Student: A phenylalanine sits on a target loop, beside a lysine and near several arginines. The target is RNA 2',3'-cyclic phosphodiesterase from Dactylosporangium, paired with a 69-residue minibinder.

Target: MRLFIAAYLPEEAERHFAAMVGTLAVARPMPEGQSLRLVPAAQWHMTLAFIGDVEDERRDDAVEVLEALPQIVPRVRIRGGGRFGRGKFTTLVAKVDGDVAPLGDAVRKLLKKRKLPFDHRPLQPHVTIARPGDRLPGADLAADLEVLRAYEGPEWPVDDVRLMKSELGPRPTYEMLATTREPR

Starting binder: NDDDDDEEYNKLIDKFFPEAKKYLEENGVTNATEDQIEDAMELYLDDIFEFPIGMGTEPLLKAILKYFQ

Predicted complex (target, then binder):
Amino acid sequence: MRLFIAAYLPEEAERHFAAMVGTLAVARPMPEGQSLRLVPAAQWHMTLAFIGDVEDERRDDAVEVLEALPQIVPRVRIRGGGRFGRGKFTTLVAKVDGDVAPLGDAVRKLLKKRKLPFDHRPLQPHVTIARPGDRLPGADLAADLEVLRAYEGPEWPVDDVRLMKSELGPRPTYEMLATTREPR
Amino acid sequence: NDDDDDEEYNKLIDKFFPEAKKYLEENGVTNATEDQIEDAMELYLDDIFEFPIGMGTEPLLKAILKYFQ
Repeated sequence: MRLFIAAYLPEEAERHFAAMVGTLAVARPMPEGQSLRLVPAAQWHMTLAFIGDVEDERRDDAVEVLEALPQIVPRVRIRGGGRFGRGKFTTLVAKVDGDVAPLGDAVRKLLKKRKLPFDHRPLQPHVTIARPGDRLPGADLAADLEVLRAYEGPEWPVDDVRLMKSELGPRPTYEMLATTREPR
Repeated sequence: NDDDDDEEYNKLIDKFFPEAKKYLEENGVTNATEDQIEDAMELYLDDIFEFPIGMGTEPLLKAILKYFQ
């Protein structure tokens, strides 16, 4: 199974961000057979650790990482944005502002303690918006980058950390296996 | 900096492309163009960027192979 640990947006932050994303050229309806690969609002997240592909027997060990997380609840906001990559690999992202590093370090320390694999690259807190590649005209891309650069969303506490299972594919599907949030 | 985070992103793409090409060739896909290989990789960009190269990349390579089958 393919696993990652991520923080999800609360409803107010999600609505505020959705209003901005809706103004972007990348959010326009496209002719049939053309896609800018806009990420659905329900799938917006900030990855804290990428575990990767593990044996199904490791699921409970990964759940225990979430259960053992110390109460580190940084306050963050979406602030600014930009692009990753070039050409066919162009990806639009929003940046997450706030001190996420202690939470990210705690997650990775617990993964290491349980001998679960994870990506060791420095955390770059972001939310992926779309993967237009080279399908968005250059003037539209420049305009969207200006909007992203100027965006500032509401602040929220990172208290919804989830263990997620993903399926590979152009339209990824996610299953939540565990969360740090109490049940309703 | 304007020469920002995308250097690491581009390095990962540049490292993964020859691995994908080699895997496809080893599994009978010998006539794929570079453009076709890039299109397949684009579908899995989050996976390529986040997935530890050499730490179980085979499921990702198999998914890319299925794109051609």

Tutor: That is the target's Phe89, which meets the binder's first two helices. All structures and binding effects here are computed predictions, not measurements.

Student: In binder helix 2, Leu45 touches target Phe89 and Arg131, Asp46 salt-bridges Arg131, and Glu50 meets Phe50. Should changing leucine 45 to isoleucine, aspartate 46 to lysine and glutamate 50 to tryptophan improve binding?

Tutor: No, expect a steep decline, with no reliable docking. Lysine may repel Arg131 and tryptophan may crowd the site, but their effects aren't separated.

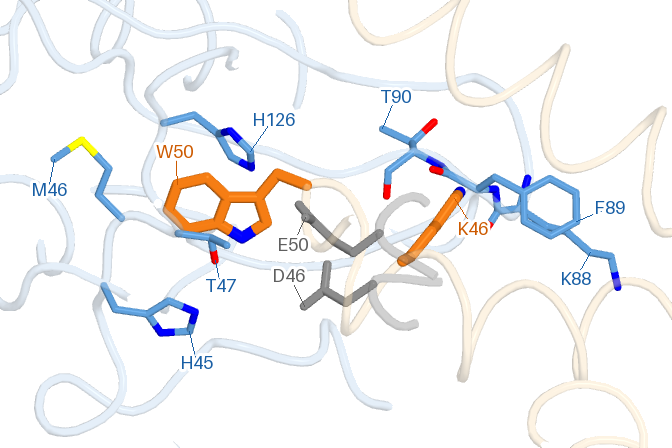
Glutamate 50 to tryptophan and aspartate 46 to lysine, overlaid on the earlier pose near target His45 and Phe89, with old side chains gray, new ones orange and target residues blue. In every panel, a dashed line is a polar contact in that particular model; the description keeps to bonds found in a majority of the models.

Student: Binder Pro52, in a loop, rests against target Phe50 and Asp119. Would proline 52 to lysine tighten or loosen the grip?

Tutor: Neither is predicted, so the start remains our baseline. Lysine finds no lasting partner, suggesting that proline's contacts are dispensable.

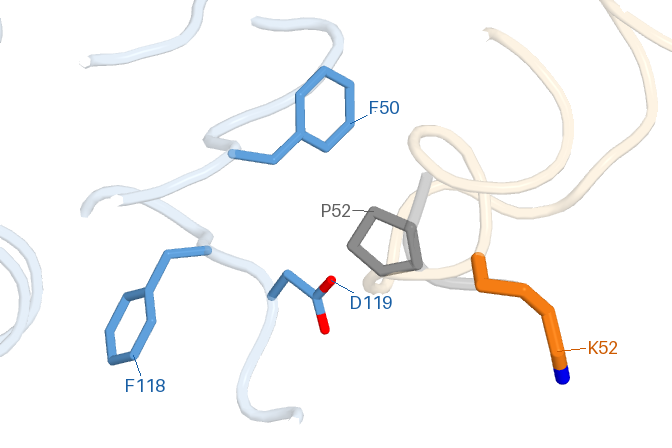
Proline 52 to lysine, with target Phe50, Phe118 and Asp119.

Student: Binder Glu42 salt-bridges target Arg37 and Arg135, Phe51 meets Arg2, Gly52 and Asp53, and Pro59 grazes Asp53 and Leu168. Any penalty from glutamate 42 to isoleucine, phenylalanine 51 to leucine and proline 59 to asparagine?

Tutor: Yes, a predicted penalty, and the binder's placement becomes uncertain. Removing the acid between two arginines is a plausible cause, though not an isolated one.

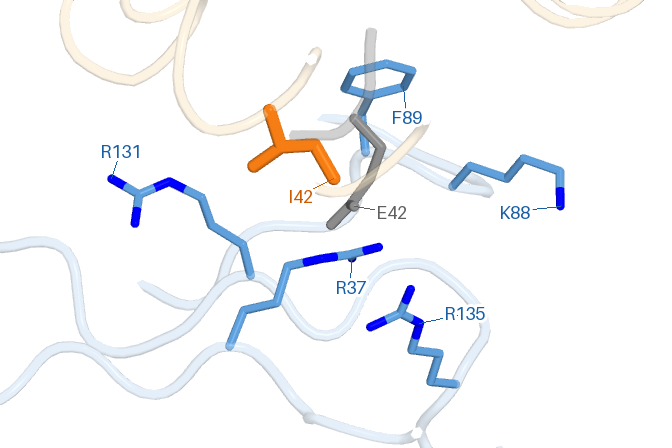
Glutamate 42 to isoleucine, with target Arg37, Phe89 and Arg135.

Student: Binder Asp5, in helix 1, just brushes target Phe84. What happens to affinity with aspartate 5 to methionine, plus proline 52 to glycine beside target Phe50 and Asp119?

Tutor: Predicted affinity rises, making this the baseline. Met5 lies against target Phe84, Gln124 and His126, while binder Asp2 gains a salt bridge to Lys95. The glycine holds nothing steadily, so methionine's nonpolar packing seems the likelier contributor.

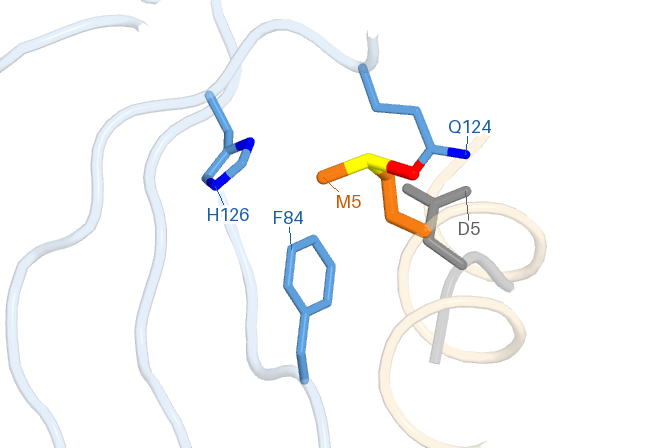
Aspartate 5 to methionine, with target Phe84, Gln124 and His126.

Student: Should we expect improvement from proline 59 to alanine, where helix 3 skims target Asp53 and Leu168?

Tutor: No, expect no meaningful change, and the baseline stays. Alanine still skims Leu168, although binder Leu60 loses its packing there. This edge probably contributes little.

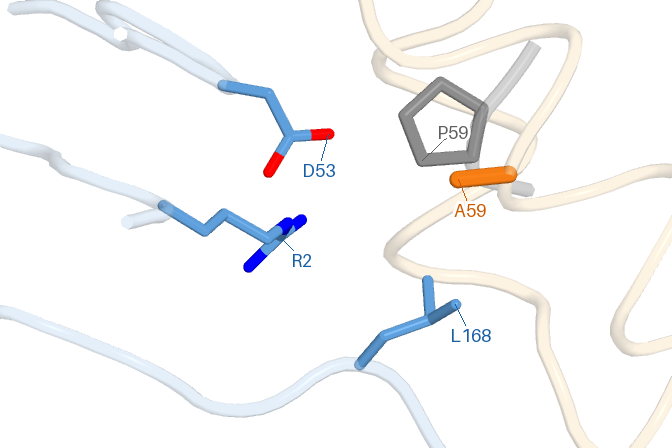
Proline 59 to alanine, with target Arg2, Asp53 and Leu168.

Student: Binder Asp2 and Asp35 pair with target Lys95 and Lys88, and Tyr44 covers Leu168 and Gly169. Would aspartate 2 to histidine, aspartate 35 to lysine and tyrosine 44 to glutamine tighten or loosen the grip?

Tutor: Loosen it, by prediction. The salt bridges vanish, Lys35 faces a like charge in target Lys88, and glutamine hardly reaches the tyrosine's patch. Any of these could hurt.

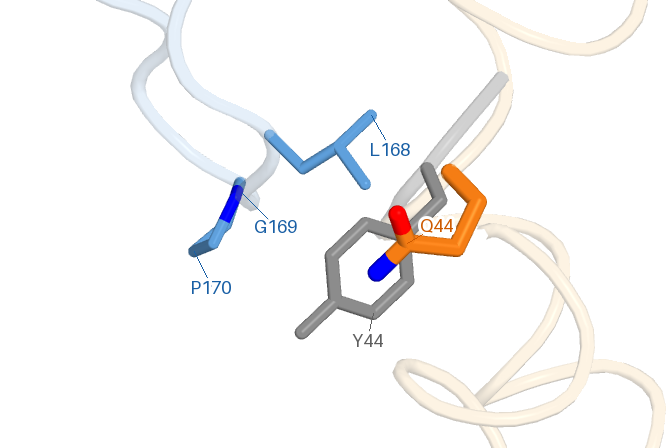
Tyrosine 44 to glutamine, with target Leu168, Gly169 and Pro170.

Student: Binder Thr30 and Gly52 lack stable partners, and Pro59 has only its light contacts. Any penalty from threonine 30 to aspartate, glycine 52 to glutamine and proline 59 to alanine?

Tutor: None predicted, and no bonus either, so nothing is kept. Gln52 hydrogen-bonds to target Asp119 and Arg121, perhaps merely replacing bonds to water.

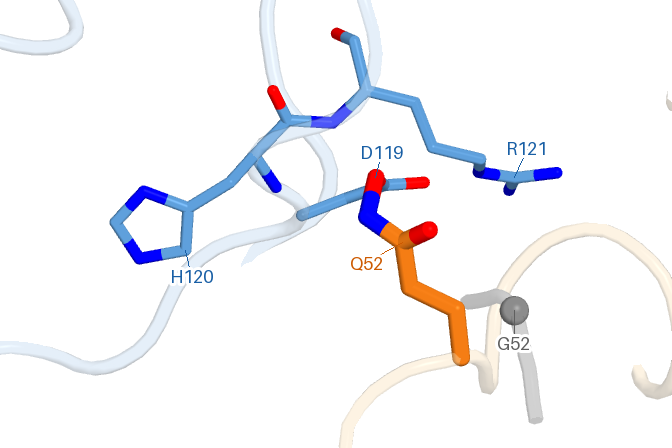
Glycine 52 to glutamine, with target Asp119, His120 and Arg121.

Student: Binder Tyr9 lies on target Phe84 and Gly85, hydrogen-bonding to Thr91 and Phe89's backbone. Binder Asp46 pairs with Arg131, and Tyr67 has no regular partner. How does affinity respond to tyrosine 9 to phenylalanine, aspartate 46 to serine and tyrosine 67 to glutamate?

Tutor: Computed affinity rises, and all three join the baseline. Phe9 nestles against target Phe84, Gly85 and Phe89, Ser46 only grazes Arg131, and Glu67 stays free. Polar bonds are lost, so the contacts don't readily explain the gain.

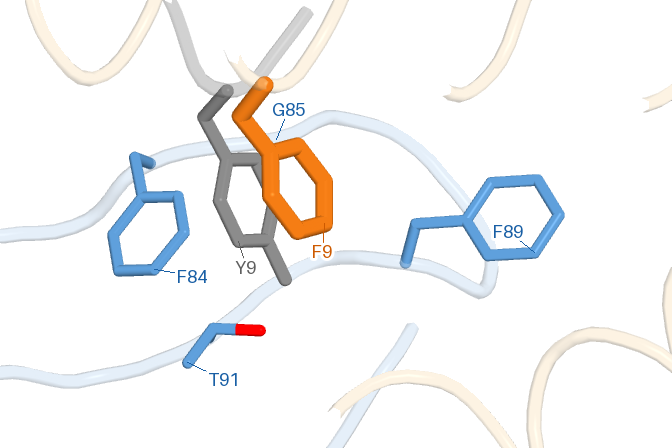
Tyrosine 9 to phenylalanine, with target Phe84, Gly85, Phe89 and Thr91.

Student: Binder Asp39 salt-bridges target Lys88, Tyr44 covers Leu168 through Pro170, and Phe51 meets target Arg2 and Gly52. Should aspartate 39 to glutamine, tyrosine 44 to isoleucine and phenylalanine 51 to tryptophan improve things?

Tutor: No, expect a large decline. No dependable binding arrangement emerges, so the lost charge, the missing tyrosine ring and tryptophan's bulk are only suspects.

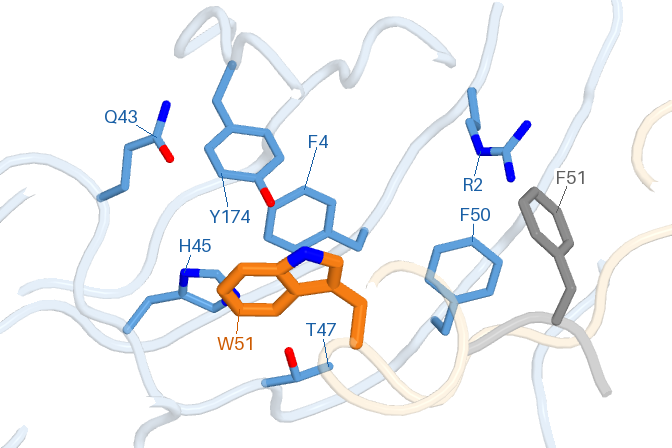
Phenylalanine 51 to tryptophan, overlaid on the earlier pose near target Arg2, His45 and Phe50.

Student: Binder Phe9 sits by target Phe84 and Phe89, Asp35 holds Lys88, and Leu45 touches Phe89 and Arg131. Would phenylalanine 9 to tyrosine, aspartate 35 to glutamate and leucine 45 to glutamine tighten or loosen the grip?

Tutor: Likely neither, as modelled, and the baseline stands. Tyr9 and Gln45 hydrogen-bond to target Thr91, and Glu35 keeps the salt bridge but loses a backbone bond. Gains and losses may cancel.

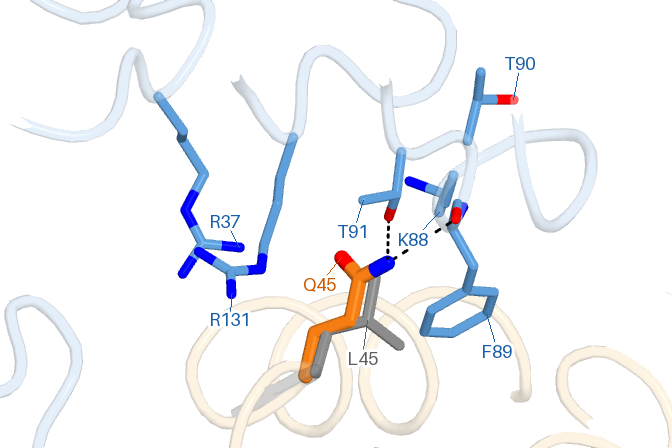
Leucine 45 to glutamine, with target Phe89, Thr91 and Arg131.

Student: Binder Leu12 brushes target Arg121, Phe49 bonds to it through the backbone, and Ile53 has no settled contact. Any penalty from leucine 12 to serine, phenylalanine 49 to valine and isoleucine 53 to proline?

Tutor: None; it's a predicted bonus, and this step becomes the baseline. Ser12 hydrogen-bonds to Arg121, Pro53 presses against it, and Val49 retains the backbone bond. Together they may cradle that arginine better.

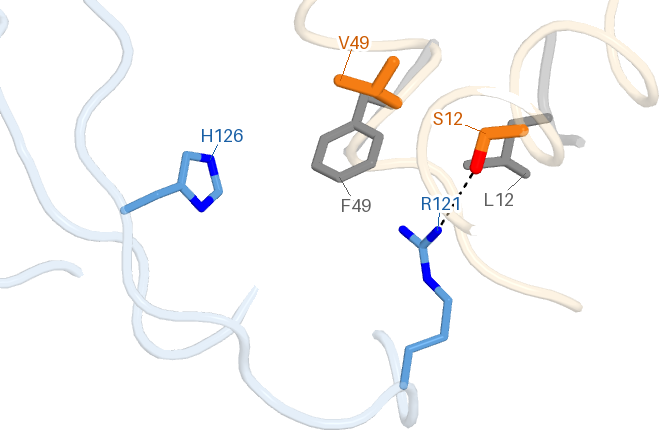
Phenylalanine 49 to valine and leucine 12 to serine, with target Arg121 and His126.

Student: Binder Asp4 grazes target Gln124, Asp6 meets Phe84 and bonds to Gly85's backbone, and Ser46 grazes Arg131. What happens with aspartate 4 to glutamate, aspartate 6 to proline and serine 46 to aspartate?

Tutor: Predicted affinity falls. Glu4 only brushes target Arg83, and Pro6 loses the Gly85 bond and may disturb helix 1. Asp46 regains its salt bridge, which evidently guarantees no benefit.

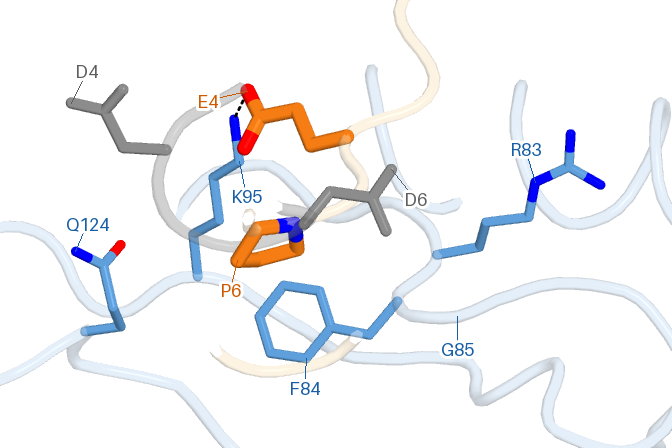
Aspartate 6 to proline and aspartate 4 to glutamate, with target Arg83, Phe84 and Gly85.

Student: Binder Phe51 now makes a backbone hydrogen bond to target Arg121. Should phenylalanine 51 to methionine improve the binder?

Tutor: Yes, improvement is expected, and the change is kept. Met51 trades that bond for packing against target Phe50. A flexible, unbranched chain may fit here better than a ring.

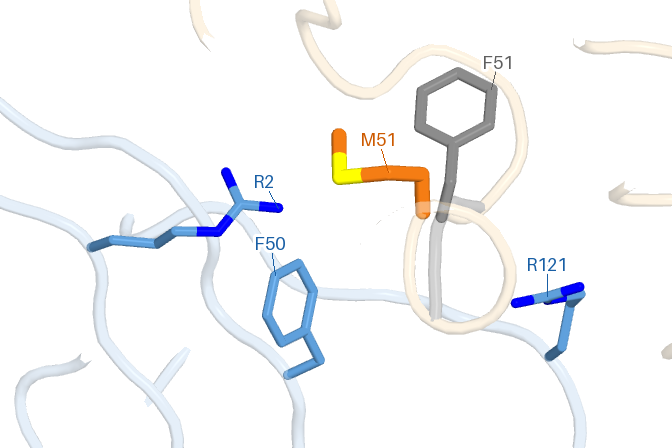
Phenylalanine 51 to methionine, with target Arg2, Phe50 and Arg121.

Student: Binder Ile13, in helix 1, leans on target Phe89. Would isoleucine 13 to phenylalanine tighten or loosen the grip?

Tutor: The modelled grip loosens. The ring still meets Phe89, but binder Asp6 loses its packing with Phe84, so the extra bulk may nudge the helix.

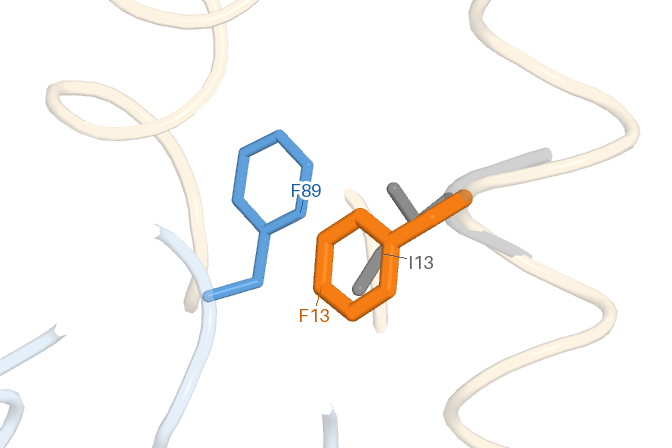
Isoleucine 13 to phenylalanine, with target Phe89.

Student: Binder Leu43 touches target Pro170 and makes a backbone bond to Arg37, while Met55 covers Phe50, Ile51, Phe118 and Asp119. Any penalty from leucine 43 to valine and methionine 55 to tryptophan?

Tutor: Yes, a computed penalty, so neither is kept. Val43 retains those contacts and Trp55 reaches further, but binder Asn10 loses target Arg86 and Leu45 loses Arg131. Tryptophan may shift the binder, or valine may suit the helix poorly.

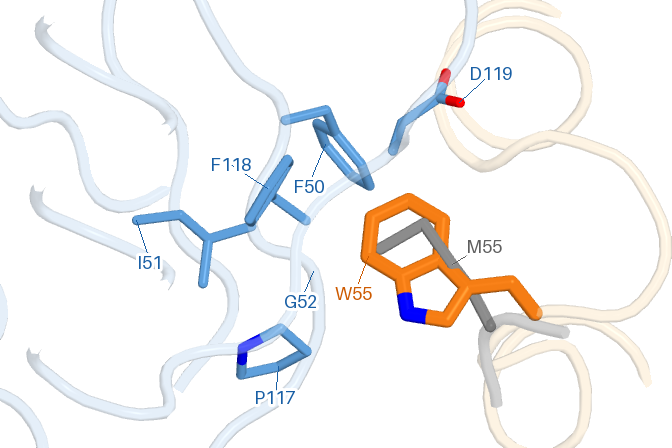
Methionine 55 to tryptophan, with target Phe50, Ile51, Pro117 and Phe118.

Student: Which design comes out best?

Tutor: The baseline that gains Met51, predicted to bind far better than the start. It also carries Met5, Phe9, Ser12, Ser46, Val49, Gly52, Pro53 and Glu67.

Final binder: NDDDMDEEFNKSIDKFFPEAKKYLEENGVTNATEDQIEDAMELYLSDIVEMGPGMGTEPLLKAILKEFQ

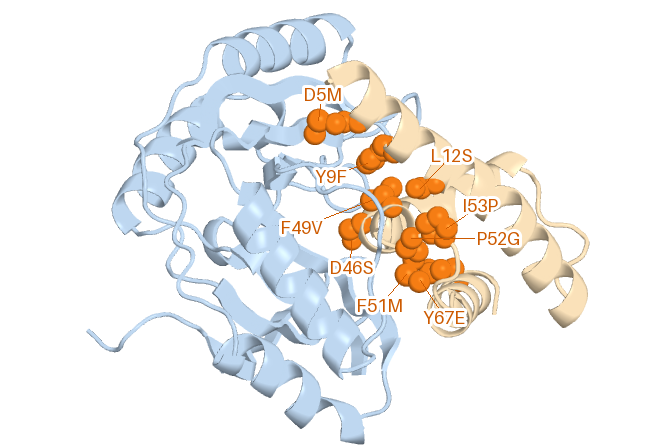
The final complex, with the target pale blue, the binder pale orange and side chains that differ from the start as orange spheres.

Student: What does this target want from a binder?

Tutor: The predictions favor well-fitted nonpolar side chains on its phenylalanines: binder Met5 and Phe9 on Phe84, Ile13 and Met41 on Phe89, and Met51 and Met55 on Phe50. Binder Tyr44 covers the target's Leu168 loop, while Ser12 and Pro53 flank Arg121.

They also favor acids facing many of its positive charges: binder Glu42 at Arg37 and Arg135, Asp35 and Asp39 at Lys88, Asp2 at Lys95, and Asp47 at Arg2. Binder position 46 needs no acid, and position 52 tolerates variety.

They argue against phenylalanine at binder position 13. Less firmly, since these come with other changes, they discourage tryptophan at 50, 51 or 55, lysine at 35 or 46, proline at 6, and removing the acid at 42 or the ring at 44.